Editing a nanobody against cytochrome c556

The target was cytochrome c556 from Aurantimonadaceae, or possibly one domain of that protein, and the binder was a nanobody (VHH) of 126 residues.

Target sequence: MRISSFRISTSILAAASMLFAASAVAQNTAPIKERQELMESNGDSAKAASAMIKGEQPFDAAKAKQIFNDIHGVAMKFGDYFPEDSKTGNETEAAPAIWEQPEEFEAALTKFQEESATAMEASVEDLESFRQQFGMVAENCKGCHEDFRIDDD

Starting nanobody: QVQLQESGGGLVQAGGSLRLSCAASERTLSTYSVGWFRQGPGKEREFAAAISAIAGFTYYADSVKGRFTISRDNDKNTVYLQMNSLKPDDTAVYYCAAKDRGYTVRVRDEDFYDYWGQGTQVTVSS

Predicted complex (target, then binder):
């Protein structure tokens, strides 16, 4: 974007009936889309877990393991998608606190990584132990979203 | 543990170029955030550049942006810092540092990194 030195010139005036625009700060939407896709994956995992917990689907130990593998995979990737040029745009829900309190964000993400790893490594052989492990992992979603997601709702 | 070794330092005339290398023993750097920090004579150590663990985003201090390029070669398990248009103010010991996580909001912070090399001297003569 781009209104540099504009003189009142014929060429600028011919273009000026419109627009504009944008900001001195460049936006990078690719990392925003990636972290949104990672959160969609977590949402799908939570939906699959809830279906087993509510009895809508039978408990399946292989599915339980896949759910925790997928959640842990998101946890290990997620922190890499917050470069400074991705604070706004693409309807991001990332709160400014992520960049203003980076040590707190790192602590929350590390806890999520460690607890999802524990769940992934646990031998979950029945629904009750799955409910307990998923409950511990799911507490991370609430805690992180309270501090680091914009509350639009 | 990760042991890091820098190489490629030396004496160069102003306007010249050097390429620093950071290699790790026994571990791949492909999943690590890697930062370069420098400490000039009588100064505190400061951030110069970093590359993030997974997405490979690059970060530069304003004083080196446009002149330095950080890159990663996973086949050689090496991170490079290409330094062009060198100035006497770039004279420093350059350290590479690594963290096994991709926390892009922390890559400029010294205390984010767990592993550090011994440093390599870069001297830019006027």
């Amino acid at each position: 974007m781009r209104i540099s030195s504009f003189r009142i010139s014929t060429s600028i005036l011919a273009a000026a009936s419109m627009l504009f625009a944008a900001s001195a700060v460049a936006q990078n939407t690719a990392p925003i889309k990636e972290r949104q896709e990672l959160m969609e994956s977590n949402g799908d995992s939570a939906k699959a877990a809830s279906a087993m917990i509510k009895g809508e689907q039978p408990f399946d130990a292989a599915k339980a393991k896949q759910i925790f593998n997928d959640i842990h995979g998101v946890a290990m990737k997620f922190g890499d998608y917050f470069p400074e040029d991705s604070k706004t745009g693409n309807e991001t829900e990332a709160a400014p606190a992520i960049w203003e309190q980076p040590e707190e964000f790192e602590a929350a993400l590390t806890k999520f990584q460690e607890e999802s790893a524990t769940a992934m490594e646990a031998s979950v052989e029945d629904l009750e132990s799955f409910r307990q492990q998923f409950g511990m992992v799911a507490e991370n979603c609430k805690g992180c979203h309270e501090d680091f997601r914009i509350d639009d709702d | 543990q990760v042991q890091l070794q820098e190489s490629g330092g030396g004496l160069v005339q102003a306007g010249g170029s050097l390429r620093l290398s950071c290699a790790a023993s026994e571990r791949t750097l492909s999943t690590y955030s890697v930062g370069w920090f420098r400490q000039g004579p009588g100064k505190e150590r400061e951030f110069a550049a970093a590359i993030s663990a997974i997405a490979g985003f690059t970060y530069y201090a304003d004083s080196v942006k446009g002149r330095f390029t950080i890159s990663r070669d996973n086949d050689k398990n090496t991170v490079y810092l290409q330094m062009n248009s060198l100035k006497p103010d770039d004279t420093a010991v350059y350290y590479c540092a690594a963290k096994d996580r991709g926390y892009t909001v922390r890559v400029r912070d010294e205390d984010f990194y767990d592993y550090w090399g011994q440093g390599t001297q870069v001297t830019v003569s006027s």

Residues are numbered sequentially along each chain, not by an antibody scheme. All structures and binding effects described here were computed, and none should be taken as an experimental result.

The site on the target centred on a helix end (M76, K77, G79, D80) and the loop after it (Y81, F82, P83, E84). Beside these lay P31 and a helical surface running from I98 to Q113, which mixed nonpolar side chains with the acidic E103 and E106. The nanobody's CDR2 covered target D80 and the loop, while its CDR3 reached from D80 across the helical surface.

1. The edit F112->Y added a hydroxyl to a CDR3 ring that rested against target E106. Edited this way, the nanobody was predicted to bind less strongly. No reliable pose emerged, and the original contact did not explain why so small an addition mattered. The edit was dropped.

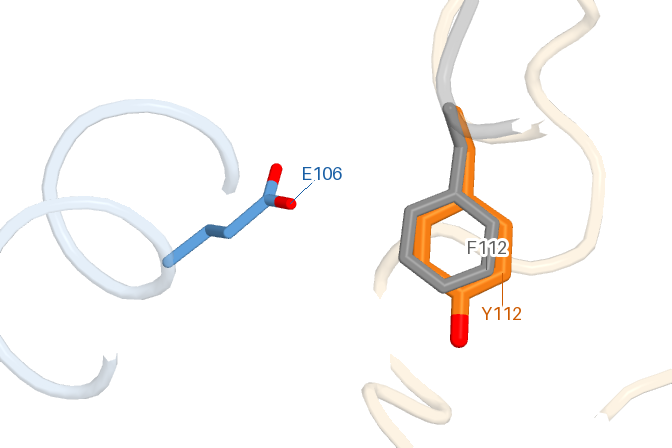
Binder edit F112->Y beside target E106, with the old side chain in gray, the new one in orange and target residues in blue. Throughout, dashed lines are the polar contacts of just the one model drawn; a bond that most other predictions lack is treated as absent in the text.

2. The edit G102->H put a ring on a CDR3 glycine whose backbone was hydrogen-bonded to the backbone of target D80. The variant ranked below the best design so far in predicted binding and could not be placed with confidence. Glycine permits close approach and unusual backbone angles, and histidine may have interfered with either. G102 stayed.

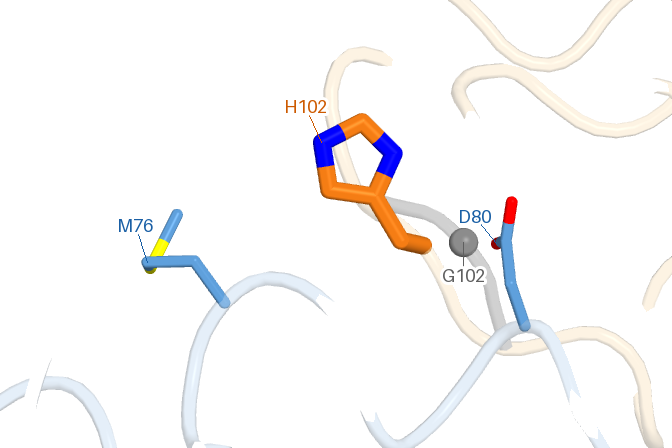
Binder edit G102->H near target M76 and D80.

3. The edit A55->V enlarged a CDR2 residue that lay against target Y81 and hydrogen-bonded to target D80 through its backbone. The model expected greatly diminished binding and gave no dependable pose. A branched side chain probably needed more room than Y81 allowed, and the alanine was kept.

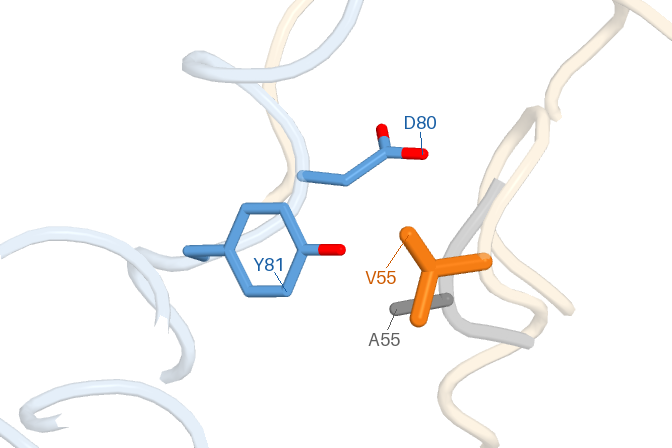
Binder edit A55->V with target D80 and Y81.

4. The edit R106->L replaced a CDR3 arginine that lay along target P102, E103 and E106 and formed a salt bridge with E106. The prediction flagged a large loss of affinity, and the binding arrangement became uncertain. Leucine offered neither the reach nor the charged tip of arginine, which likely left it poorly matched to this acidic patch. R106 was retained.

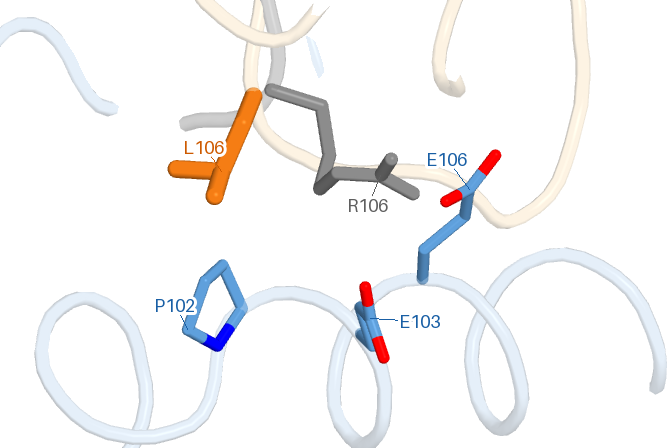
Binder edit R106->L, overlaid on the earlier design's pose, with target P102, E103 and E106.

5. The edit Y103->D changed a CDR3 tyrosine that contacted target E106, L109 and Q113 and hydrogen-bonded to target T110 and Q113. Built from the best design so far, the variant was predicted to be much the weaker binder. It had no trustworthy pose. Aspartate removed the ring that covered L109 and brought a negative charge near E106, and either could have been costly. The edit was discarded.

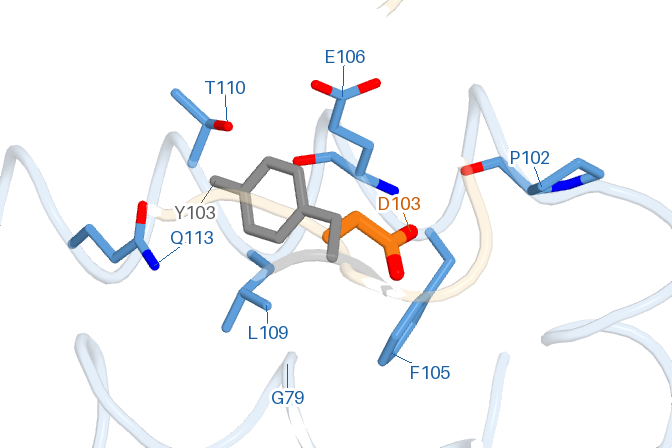
Binder edit Y103->D, superimposed on the earlier pose, among target residues including E106, L109, T110 and Q113.

6. The edit T104->L altered a CDR3 threonine that touched target D80, paired backbone to backbone with target G79, and also hydrogen-bonded to the backbones of target G79 and F82. The change was predicted to hurt binding severely, and no clear docking remained. Leucine was larger and had no hydroxyl, so it probably could neither fit against this turn nor satisfy its polar groups. It was not adopted.

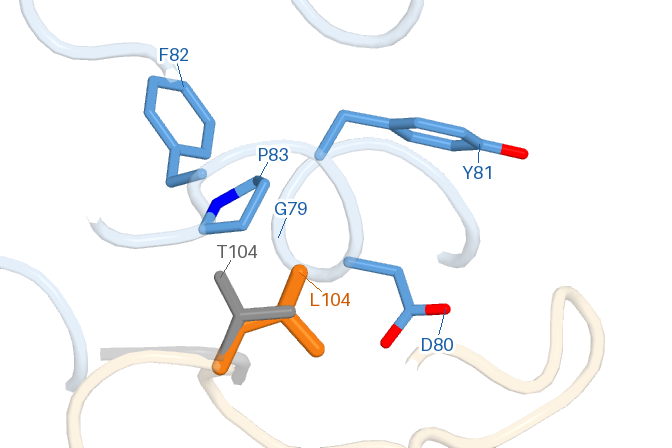
Binder edit T104->L, set on the earlier pose, beside target G79 through P83.

7. The edit T104->R gave the same position, next to target G79, D80 and F82, a long, positively charged side chain. With this edit, the nanobody was expected to bind far less strongly, and its placement was unresolved. Although D80 offered an opposite charge, arginine was presumably too large for a position so close to the target backbone. It was set aside.

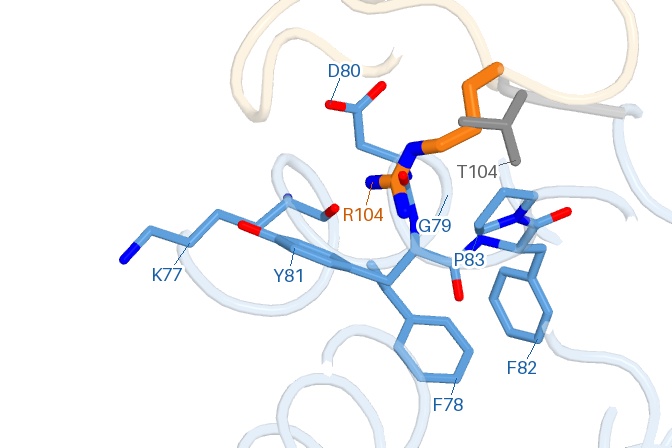
Binder edit T104->R, laid onto the earlier pose, with target K77 through P83.

8. The edit A53->V added bulk to a CDR2 residue whose contact was a backbone hydrogen bond to target D80. Predicted binding put the variant far below the best design so far, without a credible pose. Valine could in principle make the same bond, so the likely trouble was crowding or a change in the shape of CDR2. A53 remained.

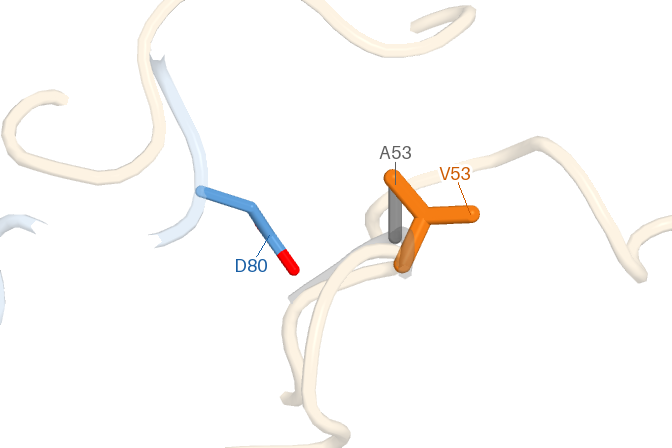
Binder edit A53->V, overlaid on the earlier pose, next to target D80.

9. The edit T104->Y exchanged the threonine bonded to the backbones of target G79 and F82 for an aromatic residue. The model expected diminished binding and did not settle on a pose. Tyrosine still had a hydroxyl, but held it at the far end of a bulky ring, probably too distant to make the same bonds. The edit was not kept.

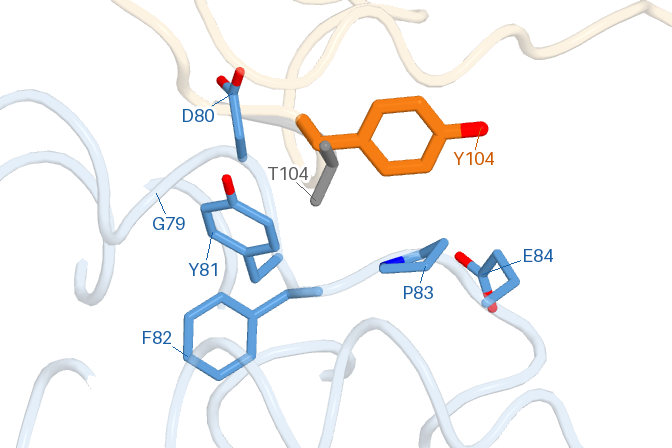
Binder edit T104->Y alongside target G79 through E84.

10. The edit I54->E introduced a negative charge at a CDR2 position that leaned on target K77 and D80 and made a backbone hydrogen bond to D80. The prediction indicated little or no change in affinity. Glutamate preserved those contacts, although binder A53 lost its backbone bond to D80, and no salt bridge to K77 appeared. Attraction to K77 may have been offset by repulsion from D80. The best design so far kept I54.

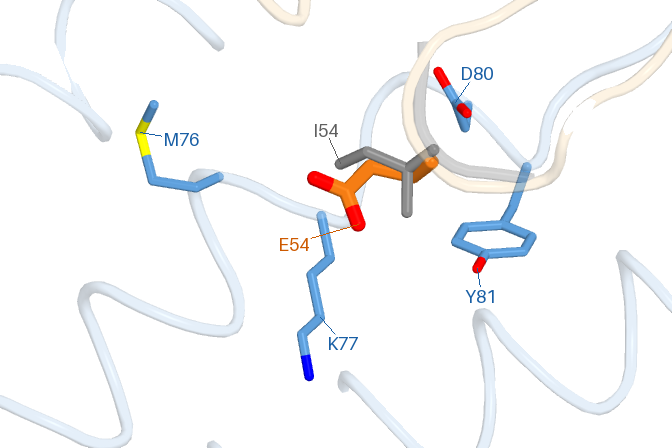
Binder edit I54->E with target M76, K77, D80 and Y81.

11. The edit I54->K placed a positive charge at that same position against target K77 and D80. This variant was predicted to be a far weaker binder than the best design so far, and no firm pose was found. Since glutamate had been tolerated, loss of isoleucine alone was an unlikely cause, and repulsion from K77 was more plausible. Lysine was rejected.

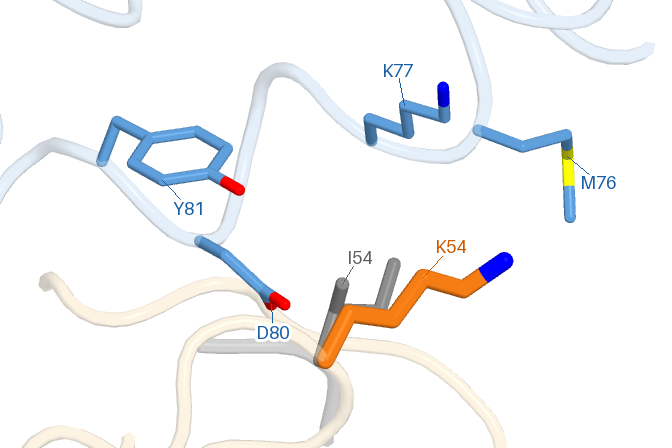
Binder edit I54->K near target M76, K77, D80 and Y81.

12. The edit A53->W put the largest side chain on the CDR2 residue whose backbone bonded to target D80. The change was computed to hurt binding greatly, leaving the pose in doubt. Together with the valine result, this suggested that the position had little spare room. The alanine stayed.

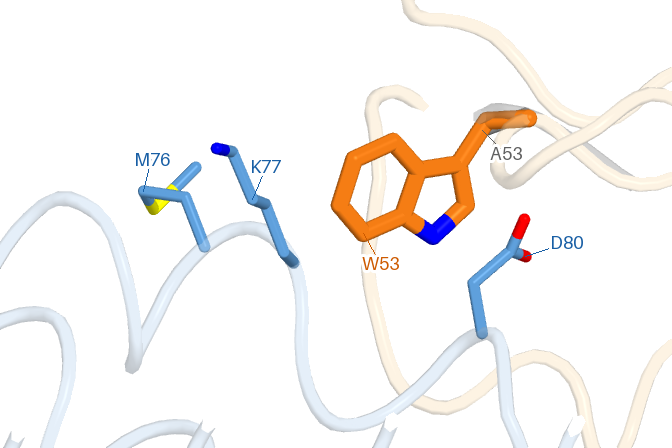
Binder edit A53->W, superimposed on the earlier pose, with target M76, K77 and D80.

13. The edit Y103->F removed the hydroxyl from the CDR3 ring that lay on target E106, L109 and Q113 and hydrogen-bonded to target T110 and Q113. So edited, the nanobody was predicted to bind more strongly. Phenylalanine kept the packing against E106 and L109 but gave up the contacts with T110 and Q113. The ring therefore seemed to be the useful part, and the hydroxyl's bonds may not have repaid the cost of taking it out of water. This variant became the best design so far.

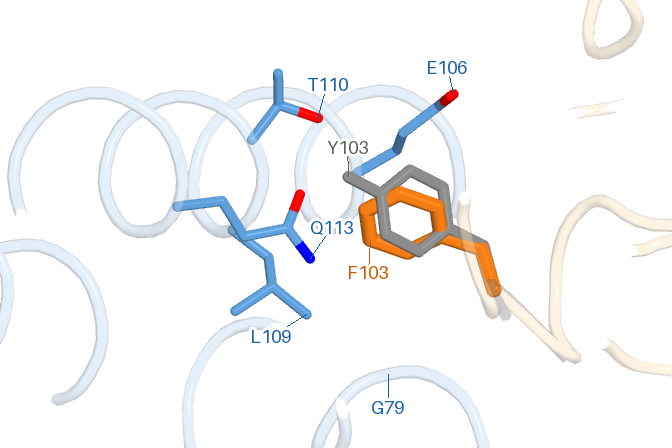
Binder edit Y103->F with target G79, E106, L109, T110 and Q113.

14. The edit T104->S, made with binder F103 in place, removed a methyl group from the residue that touched target D80 and bonded to the backbones of target G79 and F82. In predicted binding, the variant ranked far above the best design so far. Serine preserved the hydrogen bonds and the D80 contact, and now also packed against F82. Losing the methyl probably let the hydroxyl settle more snugly into the turn, consistent with the losses seen for larger residues. S104 was carried forward with F103.

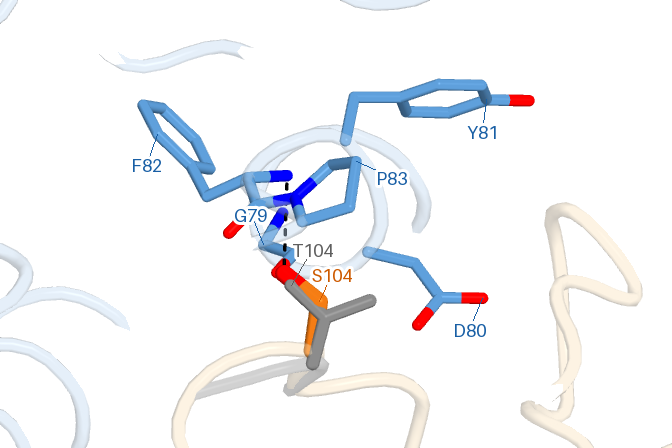
Binder edit T104->S beside target G79, D80, Y81, F82 and P83.

15. The edit F103->D replaced the CDR3 ring, which now rested on target G79, E106 and L109, with a short acid. The model expected sharply diminished binding and could not place the nanobody reliably. As in round 5, a carboxylate appeared unsuited to a spot between a leucine and a glutamate. F103 was retained.

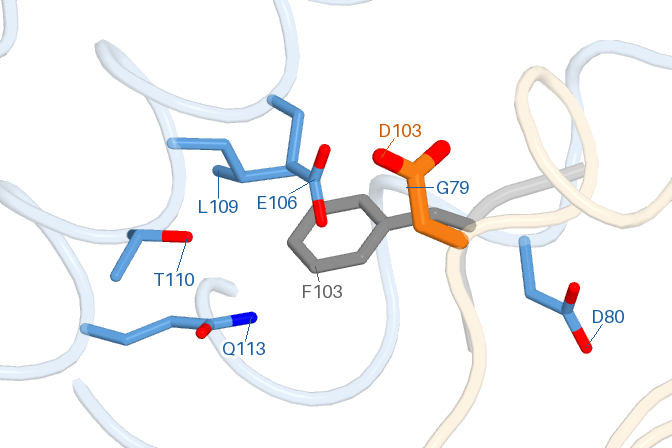
Binder edit F103->D, laid onto the earlier pose, among target residues including G79, E106 and L109.

16. The edit A53->Y enlarged a CDR2 alanine that by now only grazed target D80. The prediction signalled a large drop in affinity, with no convincing pose. Valine, tryptophan and tyrosine had all fared badly here, suggesting that alanine mattered for its small size more than for its contact. The edit was dropped.

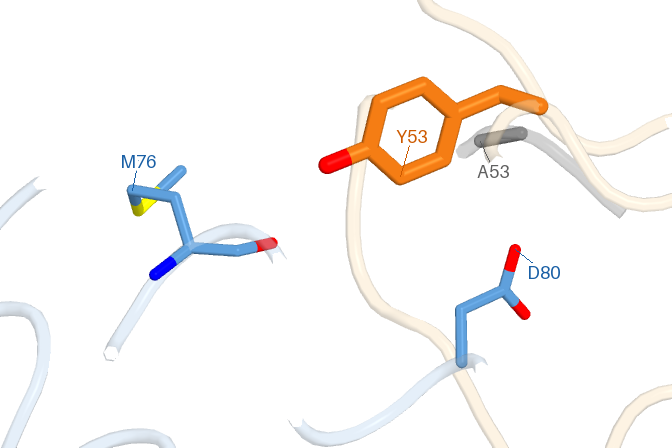
Binder edit A53->Y, set on the earlier pose, near target M76 and D80.

17. The edit G102->K added a long, charged side chain to the CDR3 glycine that paired with the backbone of target D80. Derived from the best design so far, the variant was predicted to be by far the weaker binder, and its pose was uncertain. As with histidine, the side chain probably obstructed the close backbone approach, whatever the attraction to D80. The glycine was kept.

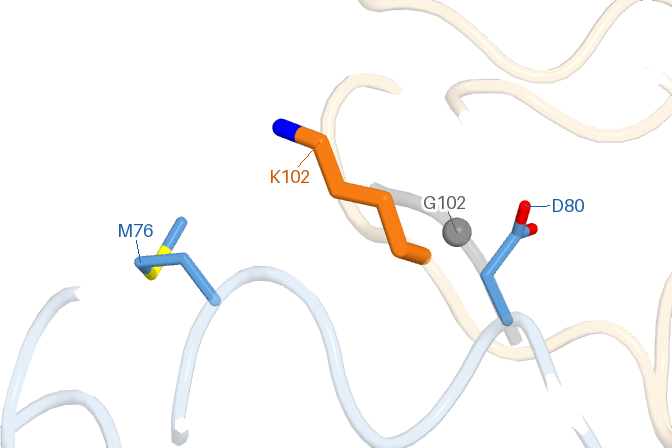
Binder edit G102->K with target M76 and D80.

18. The edit R106->K kept the positive charge of the CDR3 residue that lay on target P102, E103 and E106 and formed a salt bridge with E106. The change was predicted to hurt binding badly. The nanobody shifted on the target, the lysine found no stable contact, and binder F112 lost its packing against target E106. Charge alone seemed insufficient, and the length and broad guanidinium group of arginine were probably needed too. R106 stayed.

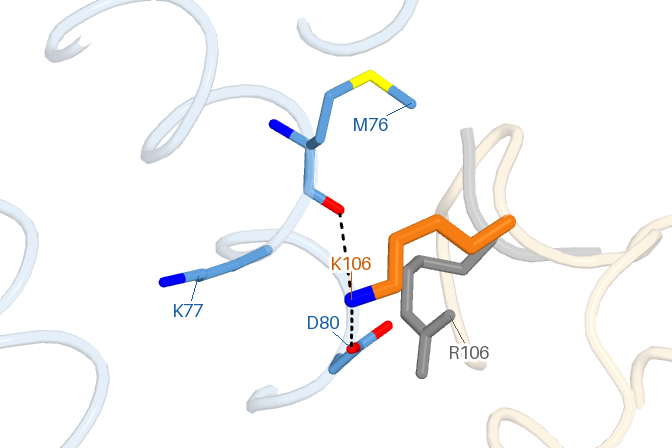
Binder edit R106->K, with the old binder laid onto the new pose, near target M76, K77 and D80.

The best design overall was that of round 14, carrying Y103->F and T104->S. Its predicted binding was far better than that of the starting nanobody, and its interface was modelled with confidence.

Final nanobody: QVQLQESGGGLVQAGGSLRLSCAASERTLSTYSVGWFRQGPGKEREFAAAISAIAGFTYYADSVKGRFTISRDNDKNTVYLQMNSLKPDDTAVYYCAAKDRGFSVRVRDEDFYDYWGQGTQVTVSS

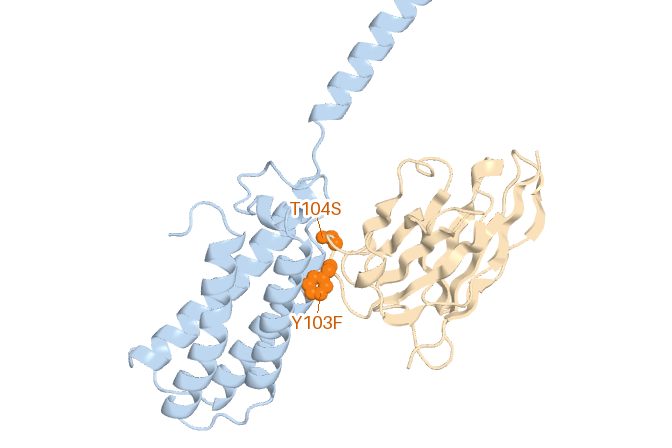
The whole final complex, with the target in pale blue, the binder in pale orange and the side chains that differ from the start as orange spheres.

For this target, the predictions favored a close fit to the turn from G79 to F82. On the binder, that meant glycine at 102, a small hydroxyl-bearing residue at 104, preferably serine, and alanine at 53 and 55. Every larger residue tried at these positions lowered predicted binding. Binder position 54, beside target K77, accepted isoleucine or glutamate but disfavored lysine.

On the helical surface, the predictions favored a nonpolar aromatic ring at binder 103 against target L109, arginine at binder 106 for the salt bridge to target E106, and phenylalanine at binder 112. The substitutions to avoid were aspartate at 103, leucine or lysine at 106, and tyrosine at 112. Binder S52, F57, Y59, R101 and V105 also made contacts but were never varied, so their preferences remained unknown. Overall, the model favored preserving the backbone hydrogen bonds and trimming the side chains at 103 and 104 over adding bulk or charge.